User: The target is the pyrroloquinoline quinone biosynthesis peptide chaperone PqqD from Pseudomonadota: MTSPTLPTPEHRYVINPLFLFRWEASQNAHVLLYPEGVVKLNASAASILKLCNGTYNVTQMVDHLSERYDGSPRELIGQSLIKFLEAADAKGWINAVA

The starting design is a 93-residue minibinder: SEEERLERRFRRRYREVMRELMRFYRERGLPGHPAARRLRREEERLDLDEAFRAFRRNRREARAANRAVAASDAGFAPLGVVPLPRAFFRLLL

The two are predicted to dock like this:
Amino acid sequence: MTSPTLPTPEHRYVINPLFLFRWEASQNAHVLLYPEGVVKLNASAASILKLCNGTYNVTQMVDHLSERYDGSPRELIGQSLIKFLEAADAKGWINAVA
Amino acid sequence: SEEERLERRFRRRYREVMRELMRFYRERGLPGHPAARRLRREEERLDLDEAFRAFRRNRREARAANRAVAASDAGFAPLGVVPLPRAFFRLLL
């Protein structure tokens, strides 16, 4: 379905199966490839998308990201994560799953 | 010439990326999906001369997008990503 789902602590996410997520050495960055274009990702966005495999809910994602970005307050990480998930869902890059 | 070398790199890389994405869809059982079928039809009609001209026209914007993404890597800042249209597959050059 195309409507975005507001993130809750229990939501899990997967990358939309039409999007190829991979490292692109020529750009020194991860990318999402799809029929209509490419998304060039920064390290933070790539770190989130690595967790979008159906394994982690939002709370667990915050735990993992807080460990990696230990110079940032957990609350700020959570706020930015939720904004990213909402935007990516709205753009169809990811889907919420149970 | 420098232009000829750039065009050869572009053509090689563009084909590689197109084939990679089509293979990705085959492996996931998606070749019948409307988006994948559209991609295959576009690949069959691909005029690489026009694709290269589009690449040339958009290089400045592509470089600006690359710089913007790199600049966004301070701390945890995941919204600093840039979606770019298909004409930019060659950003992967």
């Amino acid at each position: 379905m195309t409507s975005p789902t507001l993130p809750t602590p229990e939501h899990r996410y997967v990358i939309n199966p039409l999007f190829l997520f991979r490292w692109e050495a020529s750009q020194n960055a991860h990318v999402l490839l799809y029929p209509e274009g490419v998304v060039k990702l920064n390290a933070s966005a790539a770190s989130i998308l690595k967790l979008c495999n159906g394994t982690y809910n939002v709370t667990q994602m915050v735990d993992h990201l807080s460990e990696r970005y230990d110079g940032s307050p957990r609350e700020l990480i959570g706020q930015s994560l939720i904004k990213f998930l909402e935007a990516a869902d709205a753009k169809g890059w990811i889907n919420a799953v149970a | 010439s420098e232009e000829e070398r750039l065009e050869r790199r572009f053509r090689r890389r563009y084909r590689e990326v197109m084939r990679e994405l089509m293979r990705f869809y085959r492996e996931r059982g998606l070749p019948g999906h409307p988006a994948a079928r559209r991609l295959r039809r576009e690949e069959e009609r691909l005029d690489l001369d026009e694709a290269f001209r589009a690449f040339r026209r958009n290089r400045r914007e592509a470089r600006a997008a690359n710089r913007a993404v790199a600049a966004s890597d301070a701390g945890f800042a995941p919204l600093g990503v840039v979606p770019l249209p298909r004409a930019f597959f060659r950003l992967l050059l």

Where does it sit?

Expert: The binder's first two helices lie against target P17 to E24 and L33 to E36. A short binder strand pairs with target V38 to K40, while the preceding loop reaches the target helices bearing I48 and F84. All structures and effects on binding here come from computation, with no experimental measurement.

User: What does Y25D+F88L do to the binder?

Expert: This mutant scores far below the starting design, which remains the reference. Binder Y25 originally rests against target L18 and P35 and hydrogen-bonds to the L18 backbone, whereas binder F88 only grazes target V38. The mutant cannot be placed reliably, so blaming a charge on that nonpolar patch is only an inference.

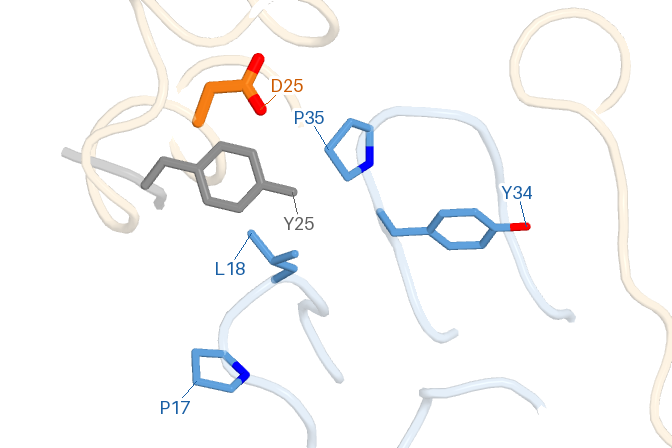
Y25D beside target L18 and P35, with the old side chain gray, the new one orange and target residues blue. In every panel, a dashed line is a polar contact in that particular model; the text goes by what most predictions agree on, which may be fewer bonds.

User: And A35E+V81I?

Expert: It comes out behind in the prediction. Binder A35 touches target P35, but glutamate there sits near target E36 and may repel it. Binder I81 trades target V39 for N42. Binder R38 also loses its salt bridge to target E36, and binder V82 its backbone bond to target K40, so either change could be responsible.

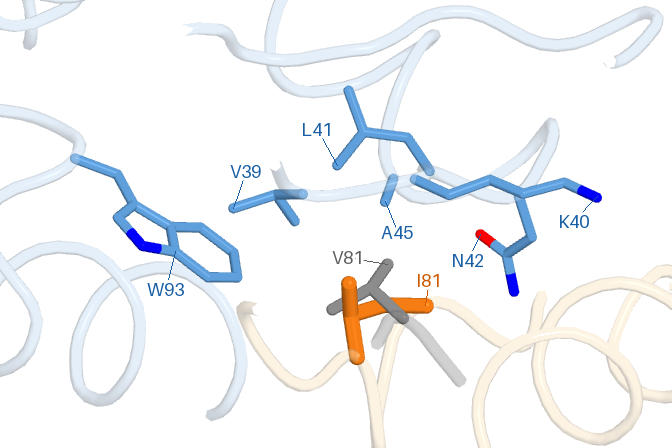
V81I among target V39, L41, N42 and W93.

User: How does R13E+L92I fare?

Expert: It is predicted to be beneficial and becomes the reference. Binder R13 forms a salt bridge with target E24 but lies close to the positive target R22, while binder L92 contacts target S26 and Q27. Neither replacement holds a steady contact. Relieved repulsion may help, although binder R90 now approaches target R22. New contacts from binder R28 to target P17 and binder F89 to target L33 may also contribute.

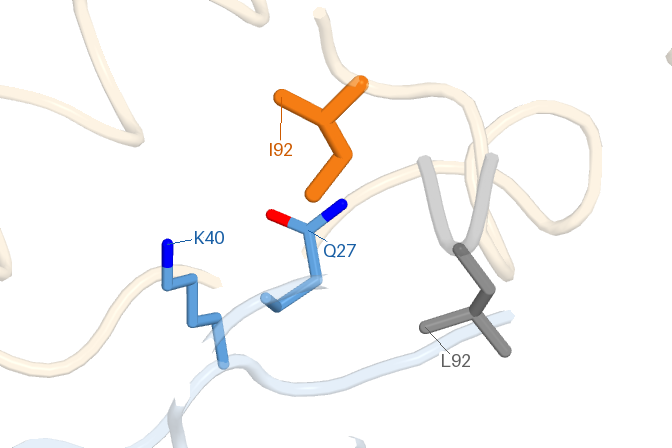
L92I near target Q27 and K40, with the old binder overlaid on the new pose.

User: What about L79Q?

Expert: This change is expected to reduce affinity. Binder L79 lies against target K83 and F84, and glutamine gives up both while gaining backbone hydrogen bonds with target N42. Those bonds apparently cannot replace the nonpolar contact.

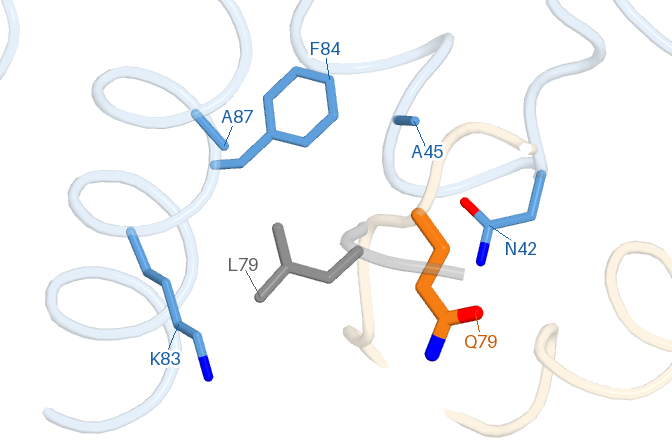
L79Q with target N42, K83 and F84.

User: What happens with V69D+R86S?

Expert: The pair is predicted to be strongly damaging. Binder V69 nestles against target K40 and N42, whereas aspartate hardly reaches N42. Binder R86 hydrogen-bonds to the backbone of target P35 and E36, and serine merely brushes that loop. Two regions loosen together, so the blame cannot be divided here.

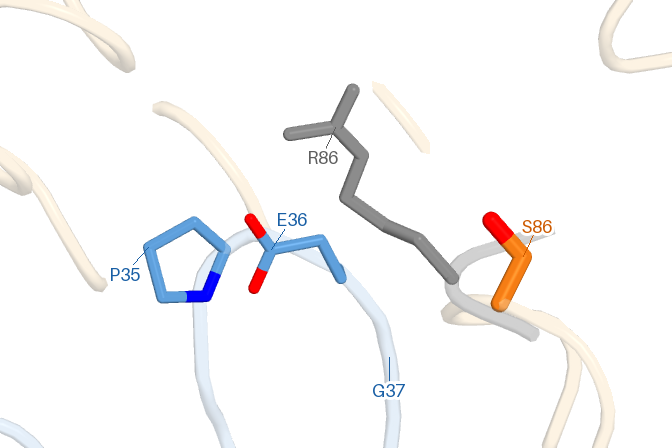
R86S beside target P35, E36 and G37.

User: And R28Q+F89H?

Expert: It scores below the reference. Binder Q28 retains little of the arginine's contact with target P17. Binder F89 covers target L33, G37 and V38, while histidine keeps V38 and turns toward target E24 and Q27, making hydrogen bonds. Lost nonpolar contact is a plausible cause, especially as binder L79 also leaves target K83 and F84.

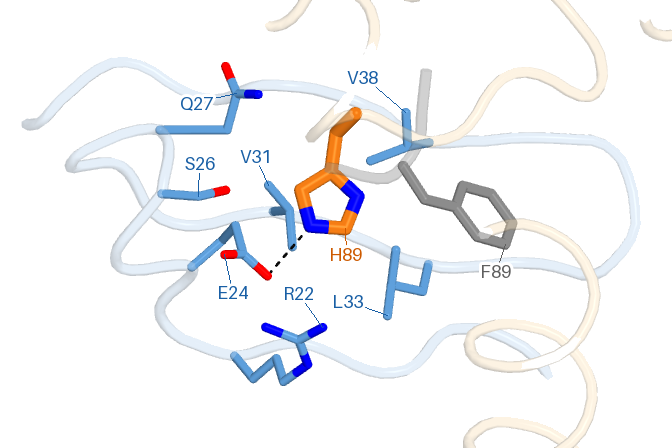
F89H among target E24, Q27, L33 and V38.

User: What does R28F+L79I give?

Expert: It comes out far behind in the prediction. Binder F28 loses target P17, and binder I79 leaves target K83 and F84 for N42, much as glutamine does. This suggests that leucine's shape matters as well as its hydrophobicity. However, binder L30, H33 and A35 also disengage from target P17 and L18, and neither change is isolated.

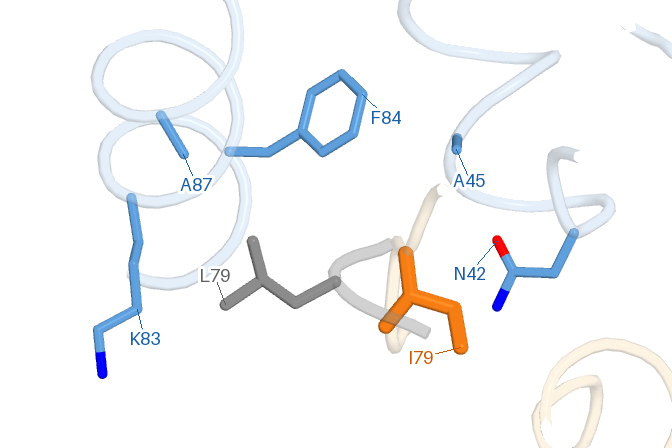
L79I with target N42, K83 and F84.

User: How about S72R+F88L?

Expert: This mutant is predicted to be deleterious. Binder S72 hydrogen-bonds to target N42, which the much longer arginine only skims. Binder L88 loses the phenylalanine's faint touch on target V38, and neighbouring binder F89 comes off target L33 and G37. Either site could account for the drop.

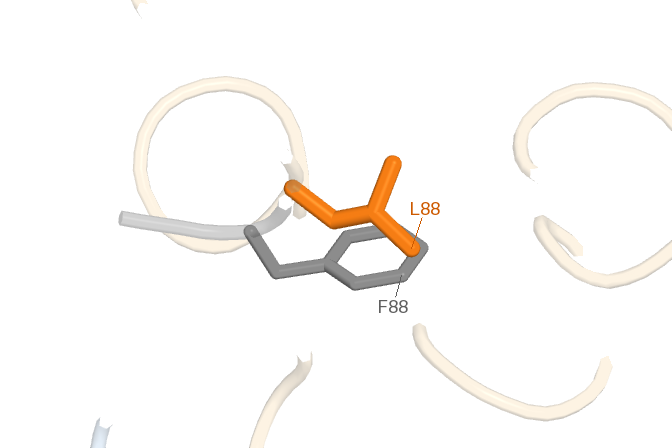
F88L, with no target residue close enough to draw.

User: What is the effect of L21F+L84F?

Expert: It is expected to reduce affinity sharply. Binder L21 fits against target L33, Y34 and P35, and phenylalanine loses P35. Binder F84 keeps the backbone bond to target V38 and adds packing there. Binder V17, E20 and R28 all lose contacts, hinting that a rigid ring at position 21 unsettles the first helix.

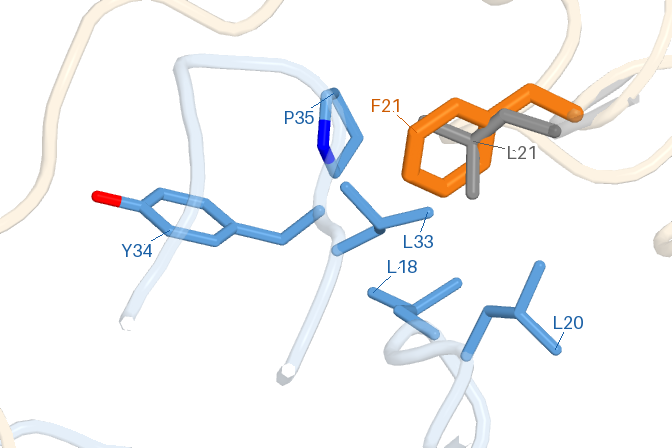
L21F against target L33, Y34 and P35.

User: And L21M alone?

Expert: It is predicted to be neutral, so the reference keeps leucine. Methionine reaches the same target L33, Y34 and P35, suggesting that a flexible nonpolar chain of similar size fills this spot equally well.

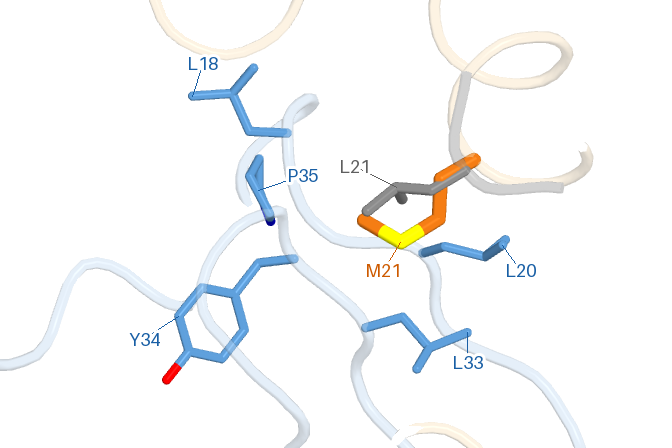
L21M against target L33, Y34 and P35.

User: What about V17M+L30Q?

Expert: The pair scores below the reference. Either residue at binder position 17 touches target L33, but binder Q30 loses the leucine's hold on target P17. Packing also disappears between binder E20 and target R22, and between binder A35 and target L18. The contacts do not settle which change is responsible.

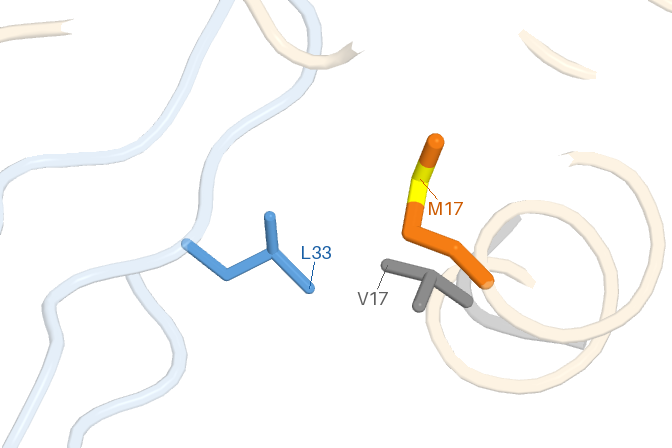
V17M beside target L33.

User: How does Y25L do?

Expert: It is predicted to be tolerated, scoring about level with the reference, which keeps tyrosine. Leucine gives up target P35 and the hydrogen bond to the target L18 backbone, yet still leans on L18. Nonpolar contact there seems to matter more than the hydroxyl.

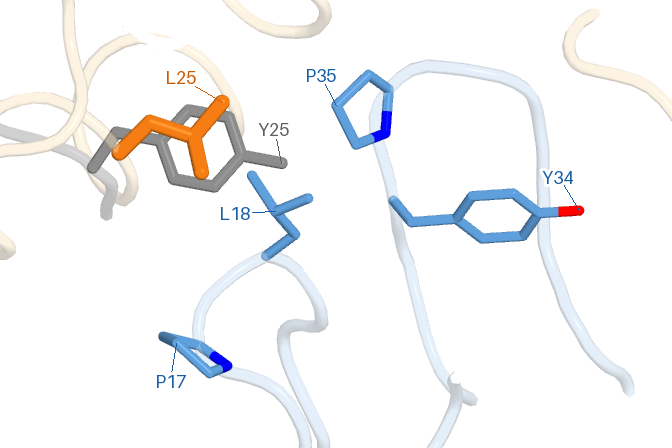
Y25L beside target L18 and P35.

User: What does V69D do by itself?

Expert: It comes out behind in the prediction. Aspartate loses the valine's close fit with target K40 and N42 and forms no salt bridge with that lysine. Binder S72 also loses its hydrogen bond to target N42. The drop is smaller than for V69D+R86S, implying that R86S adds its own cost in that pair.

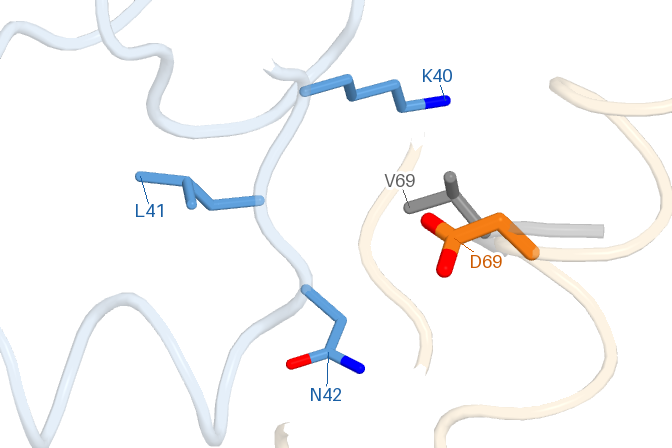
V69D near target K40, L41 and N42.

User: And F24M+Y25N?

Expert: This mutant scores far below the reference. Binder F24 spans target F19 and L20, but methionine keeps only L20. Binder N25 scarcely reaches target L18 and P35. Alongside the aspartate and leucine variants, this suggests that short polar residues suit position 25 poorly, though F24M may share the blame.

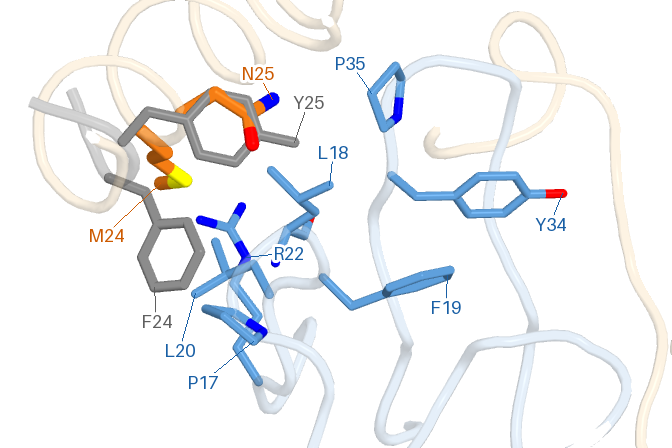
F24M+Y25N with target L18, F19, L20 and P35.

User: What happens with A70E+R90G?

Expert: It is expected to enhance affinity and becomes the new reference. Binder A70 has no lasting contact, whereas glutamate forms a salt bridge with target K40. Glycine removes binder R90's salt bridge to target E24, but also its like-charge approach to target R22. Both the new pairing and the relieved repulsion could help, and their shares are unknown.

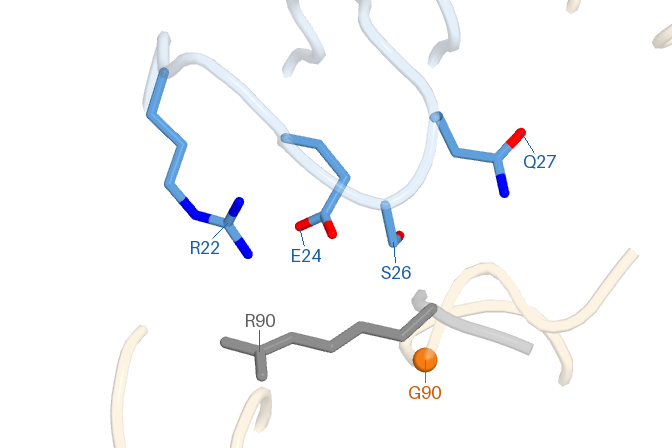
R90G near target R22, E24, S26 and Q27.

User: How about L39K+F76K?

Expert: It is predicted to be damaging. Binder L39 touches target P35, and binder F76 occupies a largely hydrophobic pocket formed by target S44, I48, L65, Y69, I77 and S80. Neither lysine finds a stable partner, probably because burying a charge is costly. The pose shifts, and binder L79 moves onto target S44, Y69 and I77, perhaps partly compensating.

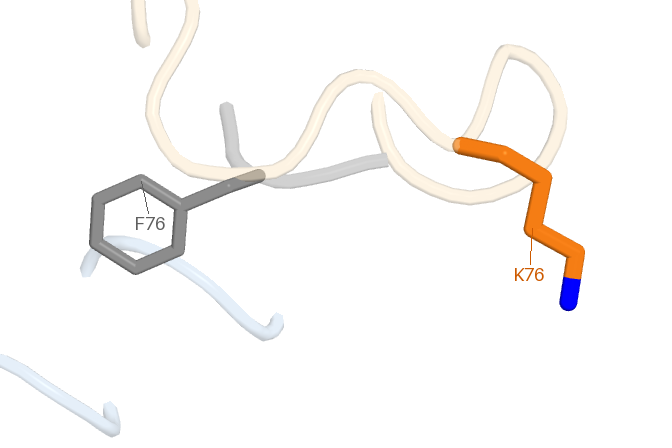
F76K, with the old binder overlaid on the new pose and no target residue near enough to draw.

User: What does E20L+L30Q give?

Expert: The pair is predicted to be neutral and is not carried forward. Leucine at binder position 20 still lies against target L20 and R22, though the salt bridge to R22 is gone, so packing may make up for it. Here binder Q30 keeps the contact with target P17, showing that glutamine does not always break it.

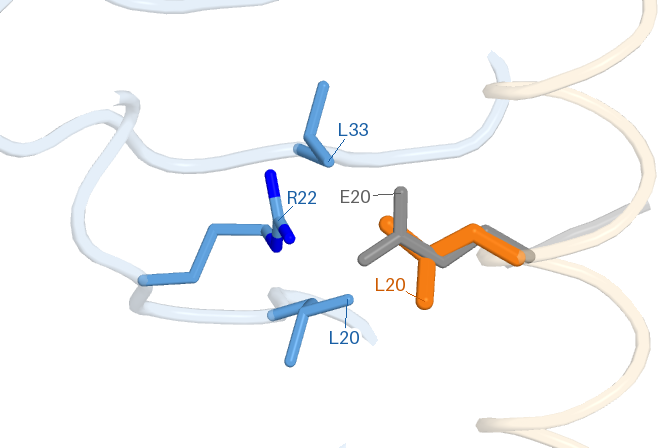
E20L beside target L20, R22 and L33.

User: And G80N?

Expert: It comes out ahead in the prediction and becomes the reference. Glycine and asparagine both make a backbone hydrogen bond to target N42. Binder L93 gains contact with target Q27, while binder V69 and S72 lose contacts with target N42, and binder D73 its bond to target A43. These contacts do not clearly explain the gain.

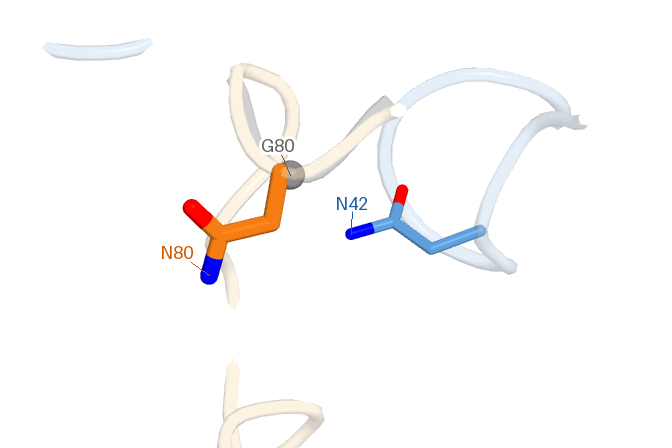
G80N beside target N42.

User: Which design is best overall?

Expert: The best carries R13E+A70E+G80N+R90G+L92I and scores far above the start, with a confidently predicted interface: SEEERLERRFRREYREVMRELMRFYRERGLPGHPAARRLRREEERLDLDEAFRAFRRNRREARAANRAVEASDAGFAPLNVVPLPRAFFGLIL

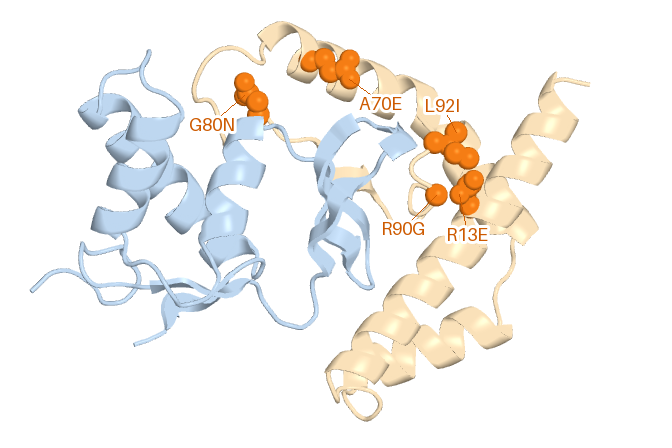
The final complex, with the target pale blue, the binder pale orange and side chains that differ from the start as orange spheres.

User: So what does this target want from a binder?

Expert: The predictions favor two nonpolar patches flanking a paired strand. On one side, binder F76 fills the pocket around target I48 and Y69, while binder P78 and L79 cover target F84, with leucine preferred at 79. On the other, binder position 21 suits leucine or methionine against target L33 and Y34, binder F24 covers target F19 and L20, and binder position 25 suits tyrosine or leucine against target L18. Between them, the backbones of binder V82, L84 and R86 bond to target K40, V38 and E36.

Around this core, the predictions favor asparagine at binder position 80 and, on the evidence of paired changes, glutamate at 70 facing target K40 and no arginine at binder 13 or 90 near target R22. They disfavor aspartate at binder 69 and, alongside it, serine at 86. Other paired changes argue against short polar residues at binder 25, a ring at 21, lysine at 76, and an acid next to target E36.